Designing a minibinder against an NTF2-related export protein

The target is an NTF2-related export protein from Mytilus.

Target sequence: MTSSLSNTELSTKVDQAAEAGEQFSKLYYETTDKKRHLLQKLYLDSATVVWNGNAVKGLEEIIKFYDTIPTSEHNLDSLDCQPLTDQISGGQMTICVKTLGTVKYDKAKPKIFHQNFILTSVNNVWKIVSDSFRFQE

Starting binder: MIIVDVLDADGFVQIGEADDPEEVARLVRRFQEREGDDFILLLRLEGDPRPAEPAPAPPPGRLEETIAAIVEALARRARRRRRR

Every structure and every effect on binding described here is computed, not measured.

The first trial changes binder isoleucine 40 to methionine and arginine 50 to tyrosine. Ile40, on the third strand, packs against target Leu27, Glu30, Thr31 and Lys35, while Arg50, in a loop, touches target Asn124. The pair is predicted to be neutral, so the starting design remains the template. Met40 keeps those contacts except Thr31, and Tyr50 moves to target Gln16 and Glu19, perhaps an even trade.

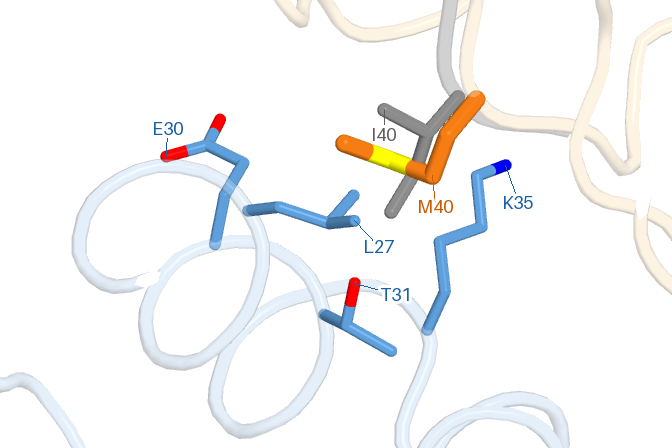
Isoleucine 40 to methionine near target Leu27, Glu30, Thr31 and Lys35, with the old side chain gray, the new one orange and target residues blue. Dashes in these pictures mark polar contacts in a single prediction; the text follows the consensus of the predictions, so the two can differ.

The second trial changes binder leucine 42 to phenylalanine, at a third-strand position that grazes target Leu27. This is expected to hurt greatly and is dropped. No reliable binding arrangement emerges, possibly because the ring is too bulky.

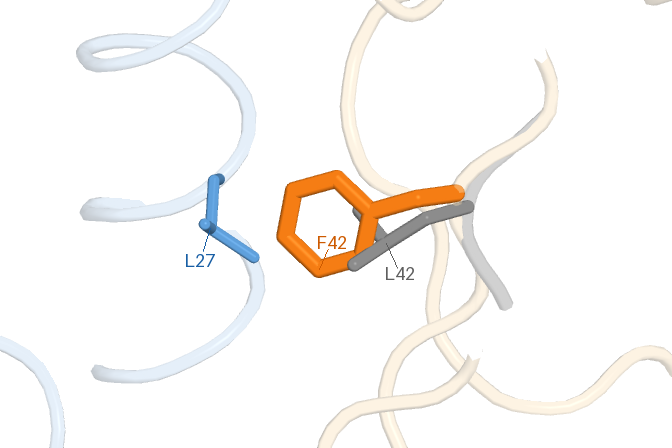
Leucine 42 to phenylalanine, overlaid on the earlier pose beside target Leu27.

The third trial changes proline 54 to alanine and proline 56 to leucine, both on the binder's fourth strand. Pro54 rests on target Lys26 and Leu27, and Pro56 only brushes Glu30. The pair is predicted to stabilize the complex greatly and becomes the template. The binder shifts, leaving Ala54 in light contact while Leu56 lies across target Leu27, Glu30, Thr31 and Lys35. Binder Ile40, Leu42 and Arg44 gain contacts with target Leu42, Val125 and Asn124, respectively. Leucine plausibly covers nonpolar surface that proline cannot reach, though this trial cannot separate the two changes.

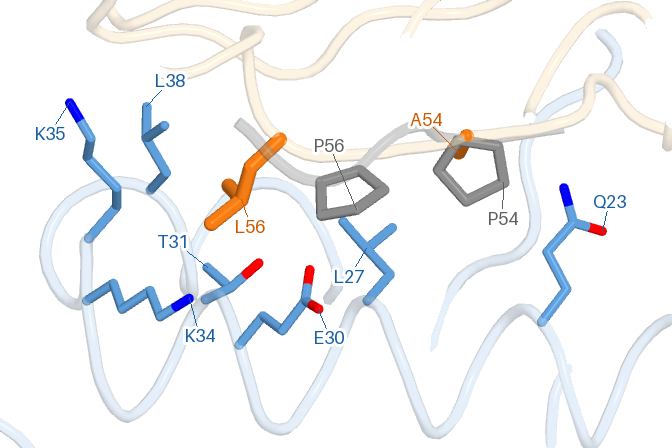
Proline 54 to alanine and proline 56 to leucine in the new pose, with target Gln23, Leu27, Glu30, Thr31, Lys34, Lys35 and Leu38.

The fourth trial changes binder leucine 7 to isoleucine and proline 51 to leucine. Leu7, on the first strand, packs against target Lys41, and the loop residue Pro51 nestles among target Met93, Asn124, Val125 and Trp126. The variant is expected to be a much weaker binder and is dropped. Ile7 keeps Lys41 and adds Val125, but Leu51 finds no lasting contact, and binder Ala52 loses its backbone hydrogen bond to target Asn124. Proline's compact, rigid ring probably both fits this patch and shapes the loop.

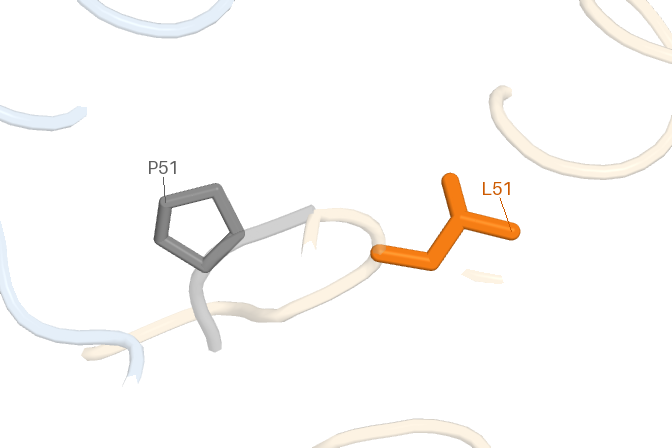
Proline 51 to leucine in the new pose, with no target residue drawn.

The fifth trial changes binder leucine 56 to proline, replacing the side chain that spans target Leu27, Glu30, Thr31 and Lys35. This is predicted to be strongly deleterious, and the template stays. Pro56 touches only Glu30, the binder shifts, and the contacts gained by binder Ile40, Leu42 and Arg44 vanish. Because Ala54 is still present, this isolates Leu56 as important to the earlier gain.

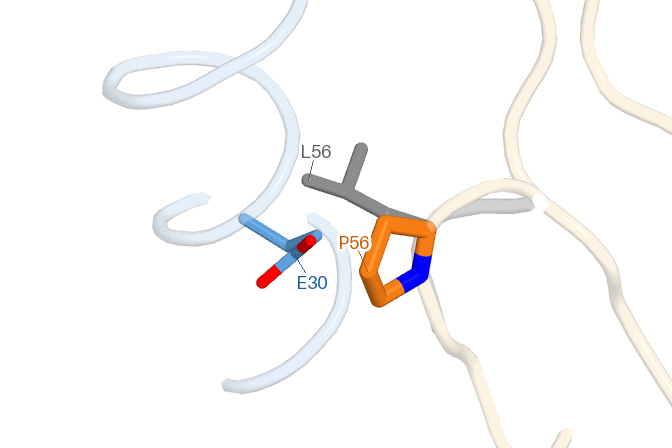
Leucine 56 to proline in the new pose, beside target Glu30.

The sixth trial changes binder alanine 9 to glutamine and leucine 56 to asparagine. Ala9, in a loop, hydrogen-bonds through the backbone to target Lys41, and Leu56 covers the helical patch around target Leu27. The pair is expected to hurt badly and is dropped. Gln9 keeps its bond. Asn56 hydrogen-bonds to target Glu30 and Lys35 and touches Lys34, but leaves Leu27, while binder Asp38 loses its salt bridge to Lys35. The new polar bonds apparently do not repay these losses.

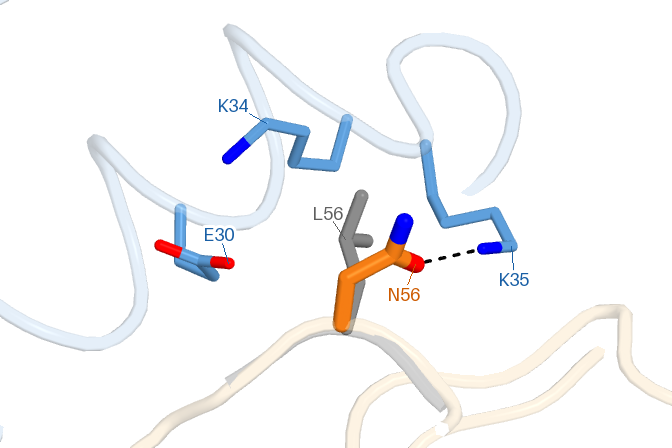
Leucine 56 to asparagine in the new pose, with target Glu30, Lys34 and Lys35.

The seventh trial changes binder glutamine 14 to arginine and arginine 50 to glycine. Gln14, on the second strand, has no lasting target contact, while Arg50 now leans on target Gln16. This is predicted to destabilize the complex and is not kept. Arg14 makes no steady contact either, and Gly50 only grazes target Asn124, making the lost side chain the likelier cause.

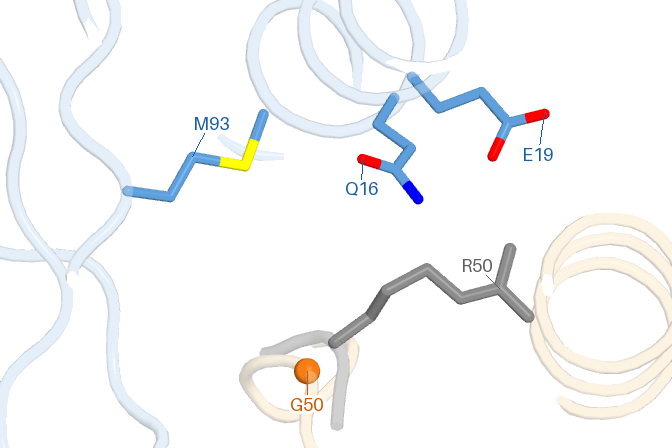
Arginine 50 to glycine, with target Gln16, Glu19 and Met93.

The eighth trial changes binder leucine 7 to alanine and leucine 56 to asparagine, replacing the residues that pack on target Lys41 and the Leu27 patch. A weaker binder is expected, so the template stays. Ala7 only skims target Leu38 and Lys41. Asn56 touches Glu30 and hydrogen-bonds to Thr31, but again misses Leu27. Both changes give up nonpolar packing, and either could be responsible.

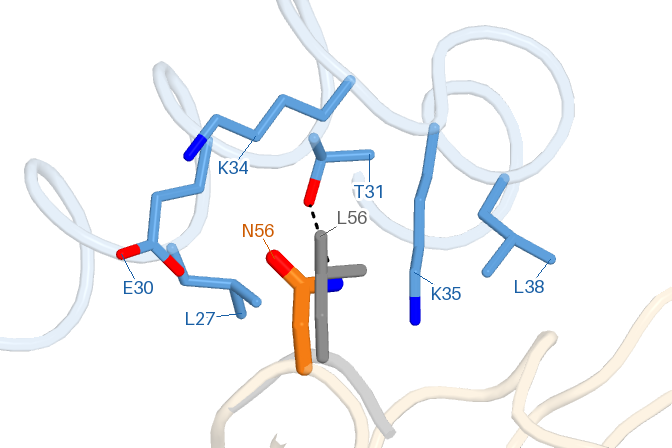
Leucine 56 to asparagine, with target Leu27, Glu30, Thr31, Lys34, Lys35 and Leu38.

The ninth trial changes binder proline 49 to isoleucine and alanine 54 to glutamate. Pro49, in a loop, lightly touches target Met93 and Asn124, and Ala54 brushes Gln23 and Leu27. The pair is predicted to be strongly deleterious and is dropped. Ile49 grazes Asn124 and Glu54 forms a salt bridge with target Lys26, but the binder shifts and loses the contacts its third strand gained. An exposed salt bridge seems poor compensation for that packing.

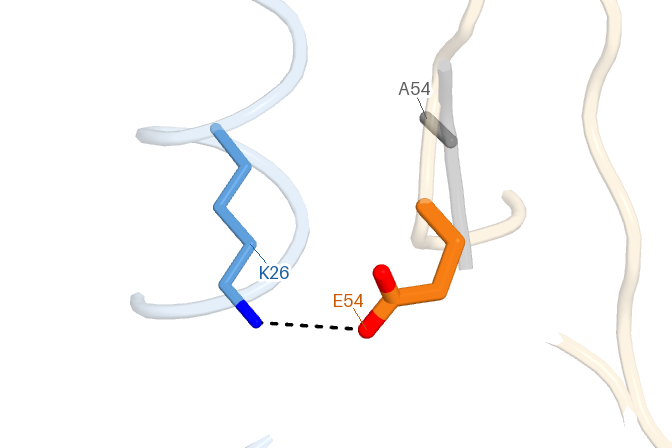
Alanine 54 to glutamate in the new pose, beside target Lys26.

The tenth trial changes binder arginine 50 to glycine alone, removing the side chain that rests on target Gln16. This is expected to hurt and is not kept. Gly50 again only grazes target Asn124, and binder Ile40 loses target Leu42. Glycine is thus enough to account for the seventh trial's result. Since tyrosine was tolerated in the first trial's pair, reach or loop stiffness may matter more than charge.

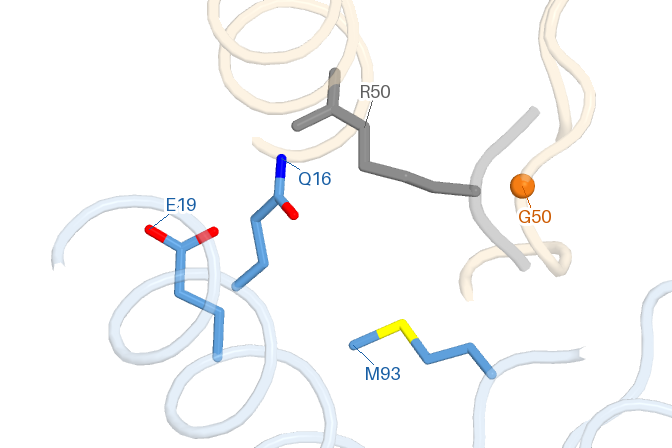
Arginine 50 to glycine as a single change, with target Gln16, Glu19 and Met93.

The eleventh trial changes binder proline 51 to valine and alanine 54 to methionine. Pro51 sits in the patch around target Trp126, and Ala54 lies lightly against Gln23 and Leu27. The pair is predicted to destabilize the complex severely and is dropped. The binder shifts, Val51 leaves the patch to skim target Glu19 and Gln23, and Met54 only brushes Lys26. Both positions may need compact residues, though their effects are not separated.

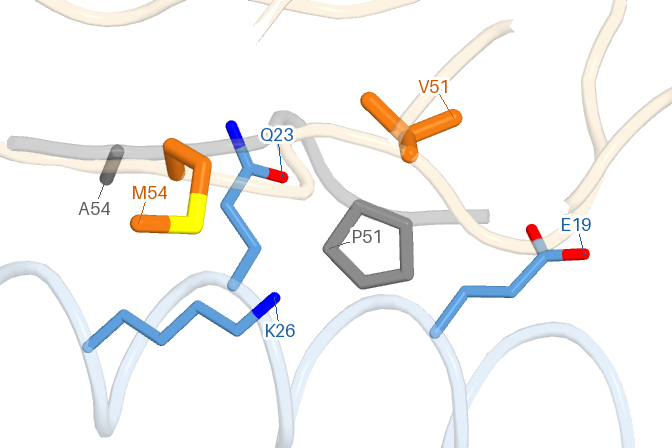
Proline 51 to valine and alanine 54 to methionine in the new pose, with target Glu19, Gln23 and Lys26.

The twelfth trial changes binder phenylalanine 12 to arginine and leucine 56 to phenylalanine. Phe12, on the second strand, packs against target Val125, and Leu56 against the Leu27 patch. The variant is expected to be a far weaker binder and is dropped. It has no dependable modelled arrangement, so contacts cannot show which change is responsible.

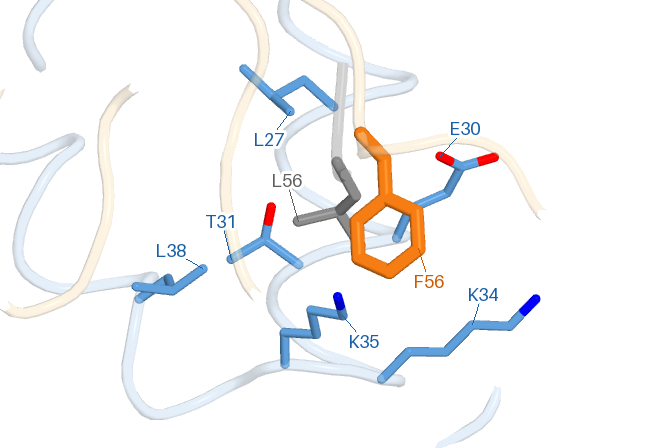
Leucine 56 to phenylalanine, with target Leu27, Glu30, Thr31, Lys34, Lys35 and Leu38.

The thirteenth trial changes binder leucine 56 to arginine, again at the Leu27 patch. This is expected to hurt greatly, and the template stays. No reliable arrangement is found. A positive charge probably suits neither target Leu27 nor the nearby Lys34 and Lys35.

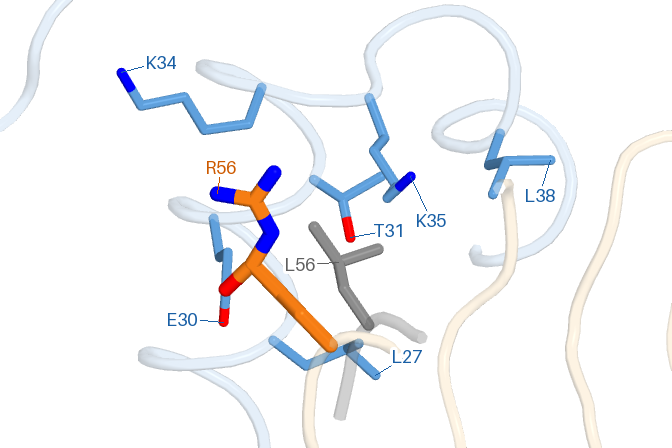
Leucine 56 to arginine, with target Leu27, Glu30, Thr31, Lys34, Lys35 and Leu38.

The fourteenth trial changes alanine 9 to glutamate and phenylalanine 39 to tyrosine, both in binder loops. Ala9 makes the backbone bond to target Lys41, and Phe39 grazes target Leu38. The pair is predicted to be beneficial and becomes the template. Both contacts persist unchanged, so they do not explain the gain. Glutamate may complement this lysine-rich region, but neither change is tested alone.

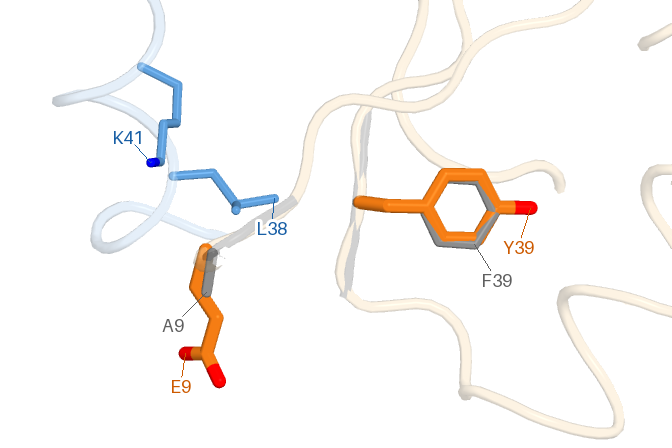
Alanine 9 to glutamate and phenylalanine 39 to tyrosine, with target Leu38 and Lys41.

The fifteenth trial changes binder leucine 7 to lysine, where the leucine packs against target Lys41. This is predicted to be strongly deleterious and is dropped. Lys7 keeps that packing and hydrogen-bonds to the Lys41 backbone, but sits close to target Lys127, and binder Ile40 loses target Leu42. Charge repulsion likely outweighs the added bond.

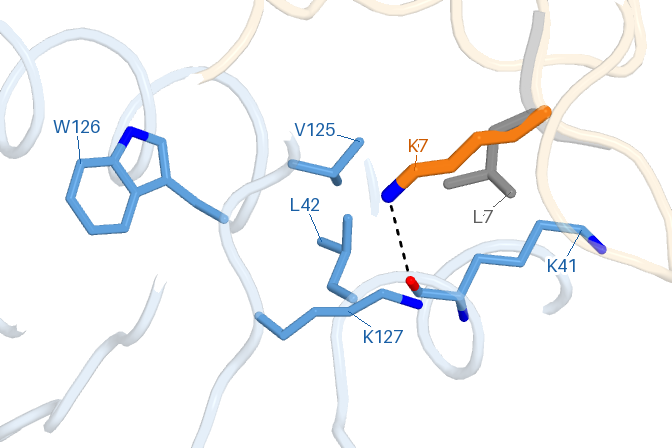
Leucine 7 to lysine, with target Lys41, Leu42, Val125, Trp126 and Lys127.

The sixteenth trial changes binder phenylalanine 12 to glutamine. In this template Phe12 only skims target Asn123 and Val125. The change is expected to help and is kept. Gln12 hydrogen-bonds to the Asn123 backbone, which probably serves this loop edge better than a loosely packed ring.

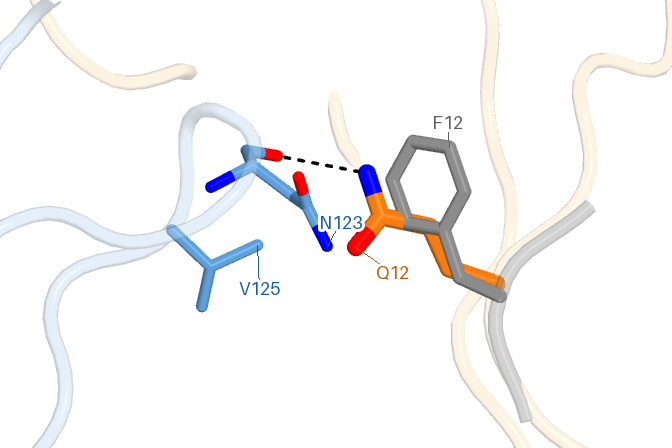
Phenylalanine 12 to glutamine, with target Asn123 and Val125.

This design is the best overall and is predicted to bind far more strongly than the start, with a confidently modelled interface. It carries forward Glu9, Gln12, Tyr39, Ala54 and Leu56.

Final binder: MIIVDVLDEDGQVQIGEADDPEEVARLVRRFQEREGDDYILLLRLEGDPRPAEAALAPPPGRLEETIAAIVEALARRARRRRRR

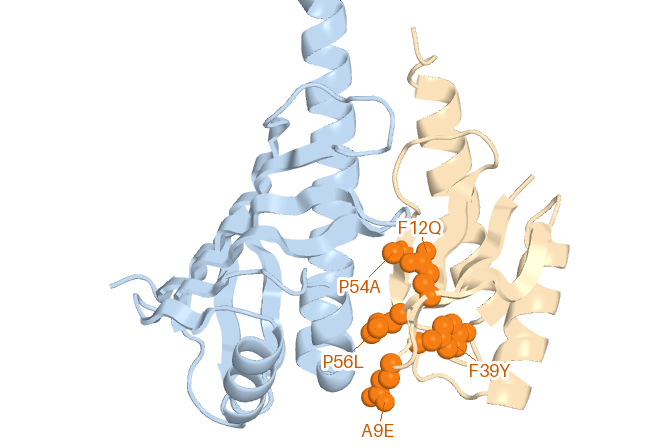
The final complex, with the target pale blue, the binder pale orange and side chains that differ from the start as orange spheres.

The predictions favor a binder that packs against two regions of this target. On the helical face, leucine at binder position 56 covers target Leu27, Glu30 and Thr31, while Ile40 meets target Leu27, Leu38 and Leu42. At the other region, binder Pro51 fits against target Met93, Asn124, Val125 and Trp126, supported by the Ala52 backbone bond and by binder Leu42 and Arg44. Around these, the predictions favor leucine at binder position 7, glutamine at 12, and glutamate at 9 together with tyrosine at 39.

They disfavor proline or arginine at binder position 56, phenylalanine at 42, glycine at 50 and lysine at 7. On evidence from paired changes only, they also disfavor asparagine or phenylalanine at 56, replacing Pro51, and long side chains at 54. New polar bonds appear worthwhile where they replace loose contact, but not where they cost snug packing or bring like charges together.